A binder for the flagellar biosynthesis regulatory protein FlaF faces a problem of mixed chemistry. The site lies on helices where a tryptophan and several branched aliphatic side chains sit beside charged and polar groups, so a partner has to cover greasy surface without stranding the charges around it. Here that partner is a nanobody of 126 residues. All structures and binding effects described below are computed, and none has been measured.

The target sequence, possibly a single domain of the protein: MYQFSYAEIMEDGVADAKDRERQALTRSIELLTLARQEEGYTRQAIEALFYTRRVWIRLIEDLKQPENQLDAELRANLISIAIWILKECDRIRKRQSTNFQGIIDVTTIIRDGLK

The starting nanobody: EVQLLESGGGLVQAGDSLRLSCAASGRTSSTYNMGWFRQAPGKEREFVAAINLVSGKTYYADSVKGRFTISRDNAKNTVYLQMNSLKPEDTAIYYCAAGDANVNNEEIIKHFFDYWGQGTQVTVSS

Computed backbone of the complex, before any changes:
């Protein structure tokens, strides 16, 4: 019978949280990819942008937790990237940008760095 | 808000060199990236070069590596693009750009530009 120690349970919980974050980032990429293929300001674009904003806001909240174990410089860089994502989503919503590909590219790199 | 002022464009012959300058003014305290993009007639705007103002790391499009050099004046928020061995294919409007995100990644830095200058024409005749 395999028994989990407290350390193993916490390690599994952290791994599950990172997997959920990667899945959320993947879903954002999927929605943005579909929205990119549409012309104009569509319902798909609105949904993709709202979902993407919620994912990145959640990431900022996690990065700001006092308990966050990531290196301080890495956390600051990720927060500045997240802020750019939120601003770019707003520019697209306001029809001041069509840069879905930029958000997709950045989100992909960040997702792939969460292991 | 950041304002960007380009200078140094012009008409040159193939093989010549040219140096572009871009001065940033306004609220520059949060600006981490500066760079250059170009747009030839009938083409999409394309990335040329970037520098992270904090780390000093530089990034180049493959088409200009070895010929172009981006540099900065730390005291003045000015960046330069030294363009050597110019080709007719380098003919374009060159835009200075700046961005607020602190990015040190070659694959994605091109996406982190929020502010744009009016552009300066570079024409390379054969």

Numbering is sequential along each chain and follows no antibody scheme. Changes are always in the binder, in its CDR3 loop unless stated otherwise. At the outset, this loop reaches from target N77 and S80 across W84 to R91, and also covers the target's helical stretch from G102 to I109. The starting design serves as the current lead until a candidate displaces it.

The first candidate changes D to N at position 100, V to I at 103 and D to E at 114. Binder D100 and V103 only graze target K87 and I81, respectively, while D114 hydrogen-bonds to target W84 and forms a salt bridge with R91, close to the like-charged E88. The set is predicted to weaken binding. No reliable pose emerges, so the cost of these conservative changes goes unexplained.

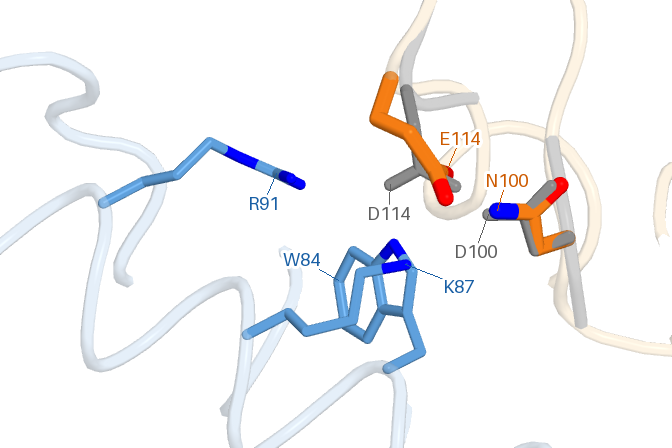
D to E at 114 and D to N at 100, laid onto the earlier pose near target W84, K87 and R91, with old side chains gray, new ones orange and target residues blue. These views use one predicted model apiece and draw its polar contacts as dashes; the text counts only contacts that most of the models share.

Next come A to S at position 101, which brushes target S80 and W84, and H to L at 111, which rests on target G102, D105 and V106 and hydrogen-bonds to D105. The pair is expected to hurt. The model cannot place this binder with confidence, though leucine's inability to hydrogen-bond to the aspartate may contribute.

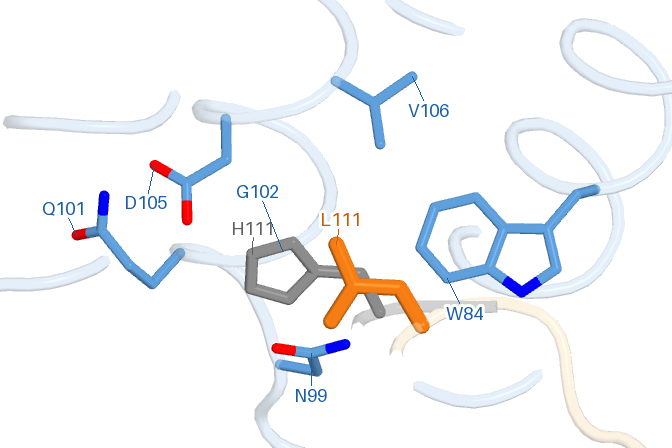
H to L at 111, with target G102, D105 and V106.

Another candidate brings in aromatic rings: N to Y at position 105, I to Y at 108 and H to W at 111. The asparagine skims target I109, the isoleucine packs against V106 and I109, and the histidine holds D105. The combination is predicted to be damaging. Crowding is a possible cause, but there is no dependable pose in which to check it.

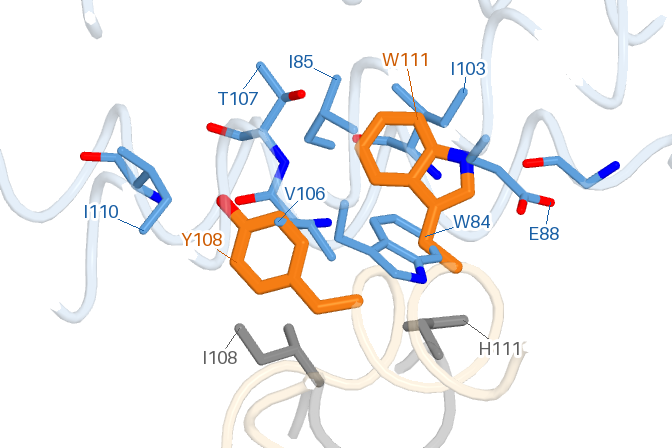
H to W at 111 and I to Y at 108, laid onto the earlier pose near target W84, V106 and I110.

Changing N to L at position 102 and I to G at 108 affects a residue that hydrogen-bonds to target N77 and S80, the latter through backbone, and one that covers target V106 and I109. Binding is predicted to weaken. The pose becomes uncertain, plausibly because leucine has no polar side chain and glycine has nothing to pack with.

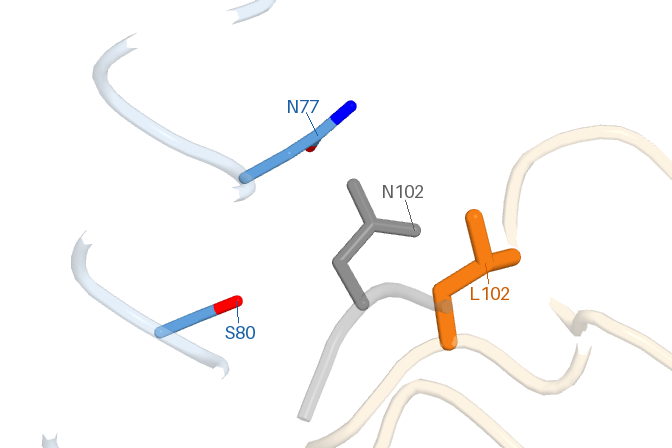
N to L at 102, laid onto the earlier pose beside target N77 and S80.

The following candidate combines D to Y at position 100, N to R at 102 and F to N at 112. The aspartate lies at the fringe of target K87, the asparagine bonds to N77 and S80, and the phenylalanine sits against I81, W84 and V106. These changes are expected to hurt, and they yield no trustworthy pose. An amide probably suits that nonpolar patch poorly, although its effect is not isolated.

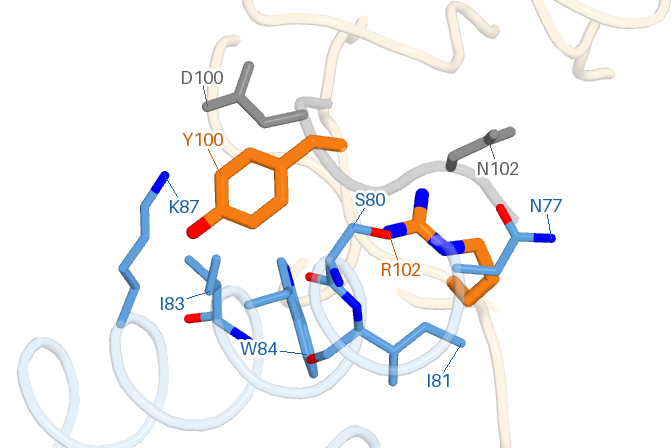
N to R at 102 and D to Y at 100, laid onto the earlier pose near target N77, S80 and K87.

F to I at position 112 is paired with D to M at 114, altering the ring on target I81, W84 and V106 and the carboxylate bonded to W84 and R91. The pair is predicted to be tolerated, and the current lead stays. Binder I112 packs on target W84 and makes a backbone hydrogen bond with it; M114 lies against W84 and K87, with a backbone hydrogen bond to R91. Binder H111 loses its contact with target G102 and its bond to D105. The salt bridge thus appears dispensable here, perhaps because new packing compensates.

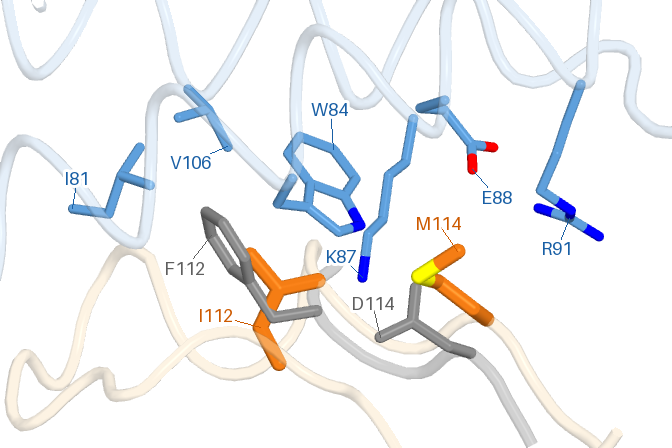
D to M at 114 and F to I at 112, with target W84, K87, R91 and V106.

The next set is D to E at position 100, H to I at 111 and F to I at 113. Binder D100 hardly meets target K87, H111 bonds to D105, and F113 has no lasting target contact. Together they are predicted to weaken binding. No convincing pose results; losing the polar group at 111 is one possible reason.

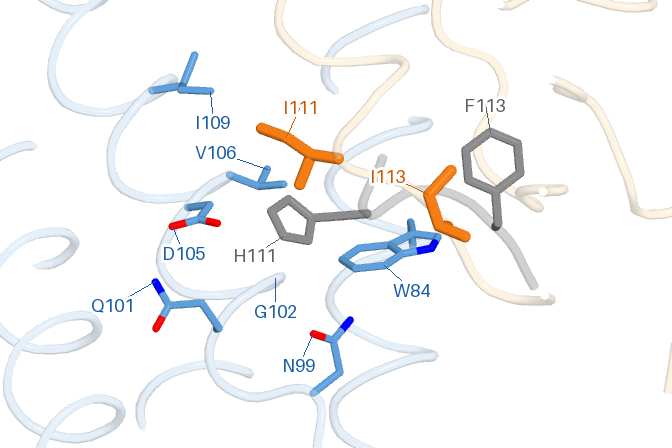
H to I at 111 and F to I at 113, with target W84, D105 and V106.

A further candidate changes A to H at position 101, K to R at 110 and F to I at 112. The alanine only brushes target S80 and W84, the lysine makes no steady contact, and the phenylalanine covers I81, W84 and V106. This set is predicted to strengthen binding, and it becomes the current lead with all three changes.

Binder H101 now packs against target I83, W84 and K87 and hydrogen-bonds to K87, while I112 keeps to W84 and R110 stays off the target. Binder I108 gains target I81, and D114 adds a salt bridge to K87. Hydrogen bonds from binder N102, H111 and D114 to target S80, D105 and W84, respectively, disappear. Histidine filling space that alanine left empty is a likely contributor, though the credit belongs to the set.

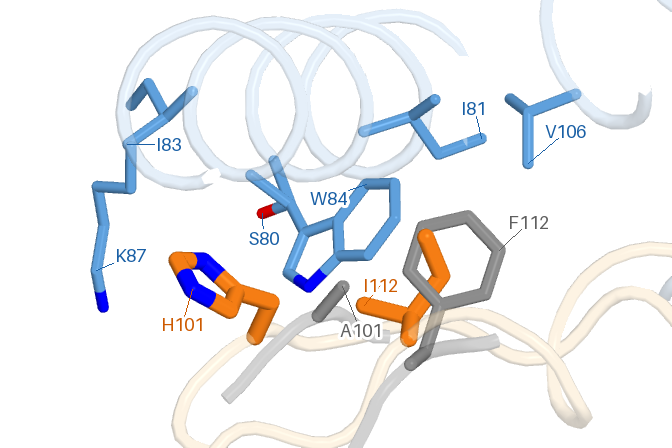
A to H at 101 and F to I at 112, with target I81, I83, W84 and K87.

On this new background come I to L at position 108, F to L at 113 and D to Y at 114. Binder I108 packs on target I81, V106 and I109, F113 grazes W84, and D114 pairs with K87 and R91. The result is predicted to be severely damaging, and no credible pose remains. Reshaping the hydrophobic contact while removing the salt bridges may be too much at once.

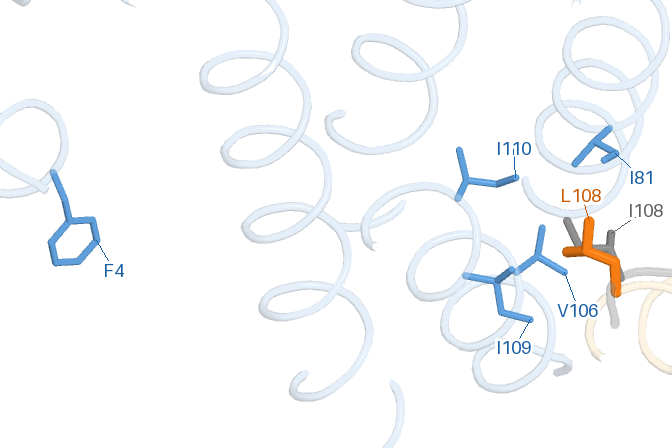
I to L at 108, with target I81, V106 and I109.

Another candidate carries N to L at position 105, I to L at 112 and D to Q at 114. The asparagine has no stable partner, the isoleucine rests on target W84, and the aspartate bridges K87 and R91. Binding is predicted to weaken. Binder L105 reaches target N77, L112 and Q114 both pack on W84, L112 adds a backbone hydrogen bond there, and other loop residues pick up N77, I81 and I109. These gains apparently fail to offset the lost salt bridges.

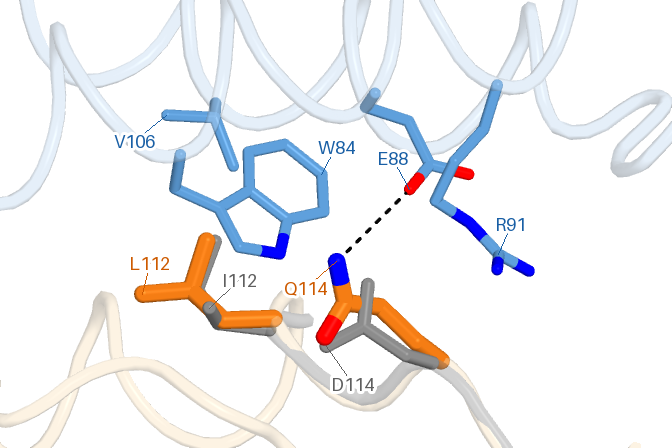
D to Q at 114 and I to L at 112, with the old binder laid onto the new pose near target W84, E88 and R91.

R to K at position 110, which is off the target, accompanies H to R at 111, which lies on target D105 and V106. Binding is predicted to stay about the same, so neither change is kept. Binder R111 retains that packing and forms a salt bridge with D105; V103 gains target I81, while I108 loses V106. The new ion pair may merely balance the cost of stripping water from its charges.

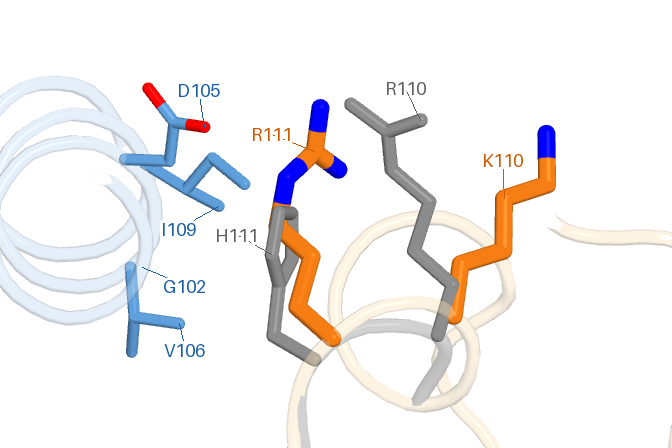
H to R at 111 and R to K at 110, with target D105, V106 and I109.

The next candidate rearranges charge, with N to D at positions 104 and 105 and D to N at 114. Binder N104 lightly touches target E73 and N77, N105 has no steady contact, and D114 pairs with K87 and R91. This is expected to hurt badly. No firm pose is found, but placing acid near target E73 while removing it beside the basic residues could be unfavorable at both ends.

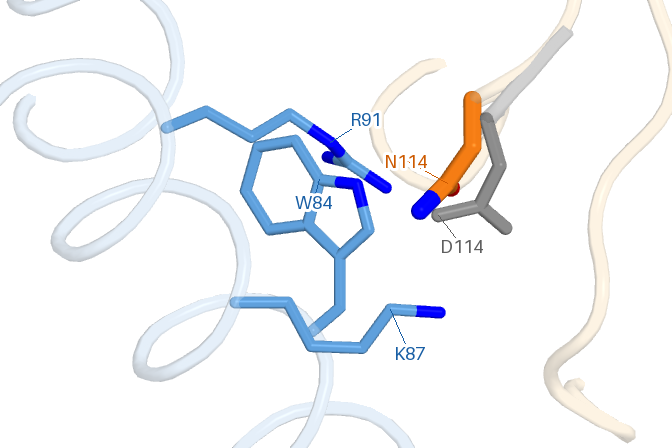
D to N at 114, laid onto the earlier pose near target W84, K87 and R91.

E to A at position 107 is combined with H to Y at 111. The glutamate just reaches target I109, and the histidine packs on D105 and V106. The pair is predicted to be advantageous, and both changes pass into the current lead. Binder A107 remains marginal, while Y111 covers target G102, D105 and V106 and restores a hydrogen bond to D105. Tyrosine probably fits because its ring can lie over the space left by glycine while offering a hydroxyl to the aspartate, though removing the glutamate may also contribute.

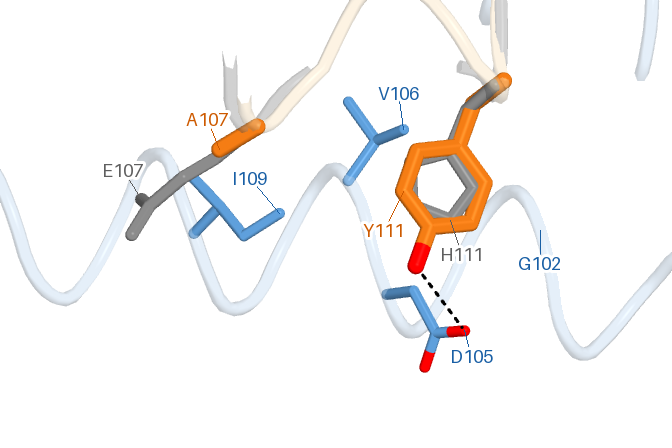
H to Y at 111 and E to A at 107, with target G102, D105, V106 and I109.

Then come D to E at position 100, at the edge of target K87, and N to I at 105, which has no regular partner. They are predicted to be tolerated without gain and are not kept. Binder E100 forms a salt bridge with K87 and I105 packs on N77. Other loop residues gain contacts with target N77, I109 and I110, but binder F113 loses a backbone hydrogen bond to W84. Extra contacts at the rim seem to add little overall.

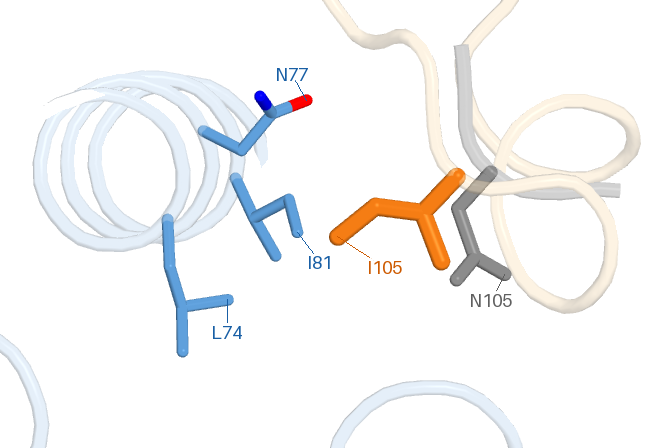
N to I at 105, with target L74, N77 and I81.

A further set changes Y to L at position 111, I to Y at 112 and F to T at 113. The tyrosine covers target G102, D105 and V106, the isoleucine packs on W84, and the phenylalanine makes a backbone hydrogen bond to W84. Binding is predicted to weaken sharply, with no reliable pose. Disturbing adjacent contact residues together may unseat the loop.

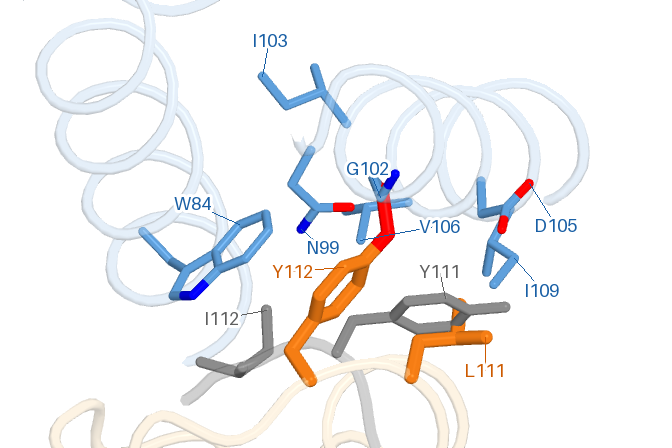
Y to L at 111 and I to Y at 112, with target W84, G102, D105 and V106.

The following candidate has V to L at position 103, A to G at 107 and Y to K at 111. The valine skirts target N77, S80 and I81, the alanine skirts I109, and the tyrosine bonds to D105. The set is expected to hurt greatly, and the binder cannot be placed with confidence. Since arginine at 111 is tolerated earlier, positive charge alone is an unlikely cause; loss of the ring or a more flexible loop may matter.

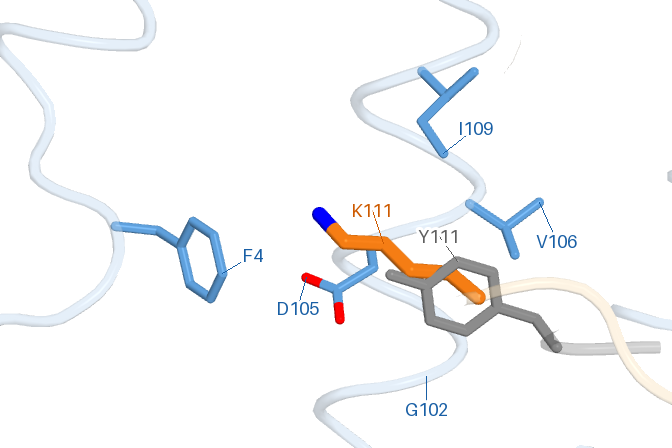
Y to K at 111, with target G102, D105 and V106.

H to Y at position 101, which packs on target I83 and W84, is joined by A to W at 107, which grazes I109. The pair is predicted to be strongly damaging. Yet binder Y101 packs on I83, W84 and K87, and W107 still only grazes I109. Binder N104 gains a backbone hydrogen bond to target N77, and F113 loses its own to W84. These contacts do not explain so large a drop.

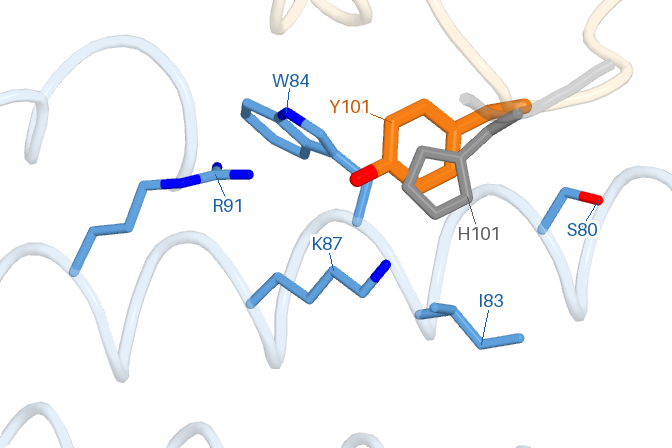
H to Y at 101, with target I83, W84 and K87.

Another candidate changes S to D at position 55 in CDR2, I to M at 112 and F to M at 113. The serine is away from the target, while the isoleucine packs on target W84 and the phenylalanine makes a backbone bond to it. Binding is predicted to weaken greatly. Binder D55 stays out of contact, M112 touches target I81 and W84, and M113 only skims W84. Flexible methionines may support the loop less well, although the added charge is not tested separately.

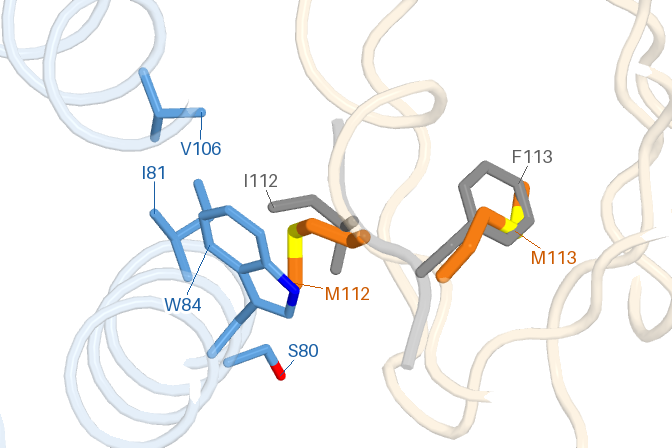
I to M at 112 and F to M at 113, with target I81, W84 and V106.

The best design overall carries A to H at position 101, E to A at 107, K to R at 110, H to Y at 111 and F to I at 112. It is predicted to bind far better than the start, with moderate confidence in the modelled interface.

Its sequence: EVQLLESGGGLVQAGDSLRLSCAASGRTSSTYNMGWFRQAPGKEREFVAAINLVSGKTYYADSVKGRFTISRDNAKNTVYLQMNSLKPEDTAIYYCAAGDHNVNNEAIIRYIFDYWGQGTQVTVSS

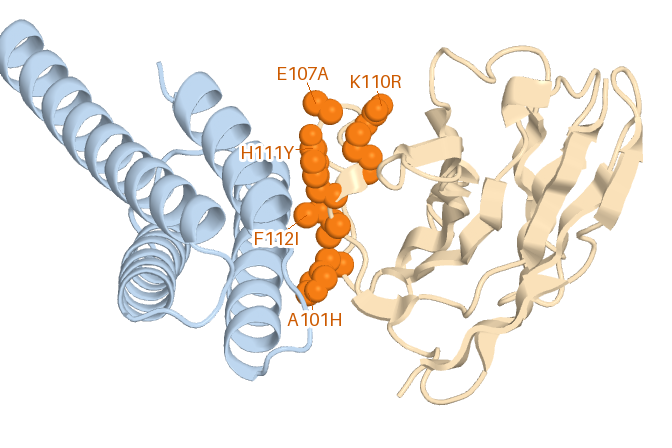
The whole final complex, with the target pale blue, the binder pale orange and side chains that differ from the start as orange spheres.

The predictions favor a loop that surrounds target W84 and covers the neighboring aliphatic surface. On the binder, that means histidine at 101 against target I83 and W84, a hydrophobic residue such as isoleucine at 112, and phenylalanine retained at 113, with its backbone bond to W84. Isoleucine at 108 covers target I81, V106 and I109. Position 111 favors a side chain that both packs and donates a hydrogen bond to target D105, with tyrosine in the best design. Aspartate at 114 complements target R91, although methionine is tolerated in one combination.

The predictions disfavor combinations that put aliphatic residues at 111, polar residues at 112, replacements at 108 or 113, added acids at 104 and 105, or larger rings at 101 and 107 together. Because every candidate carries several changes, these preferences are inferences about sets, and added contacts alone do not guarantee stronger predicted binding.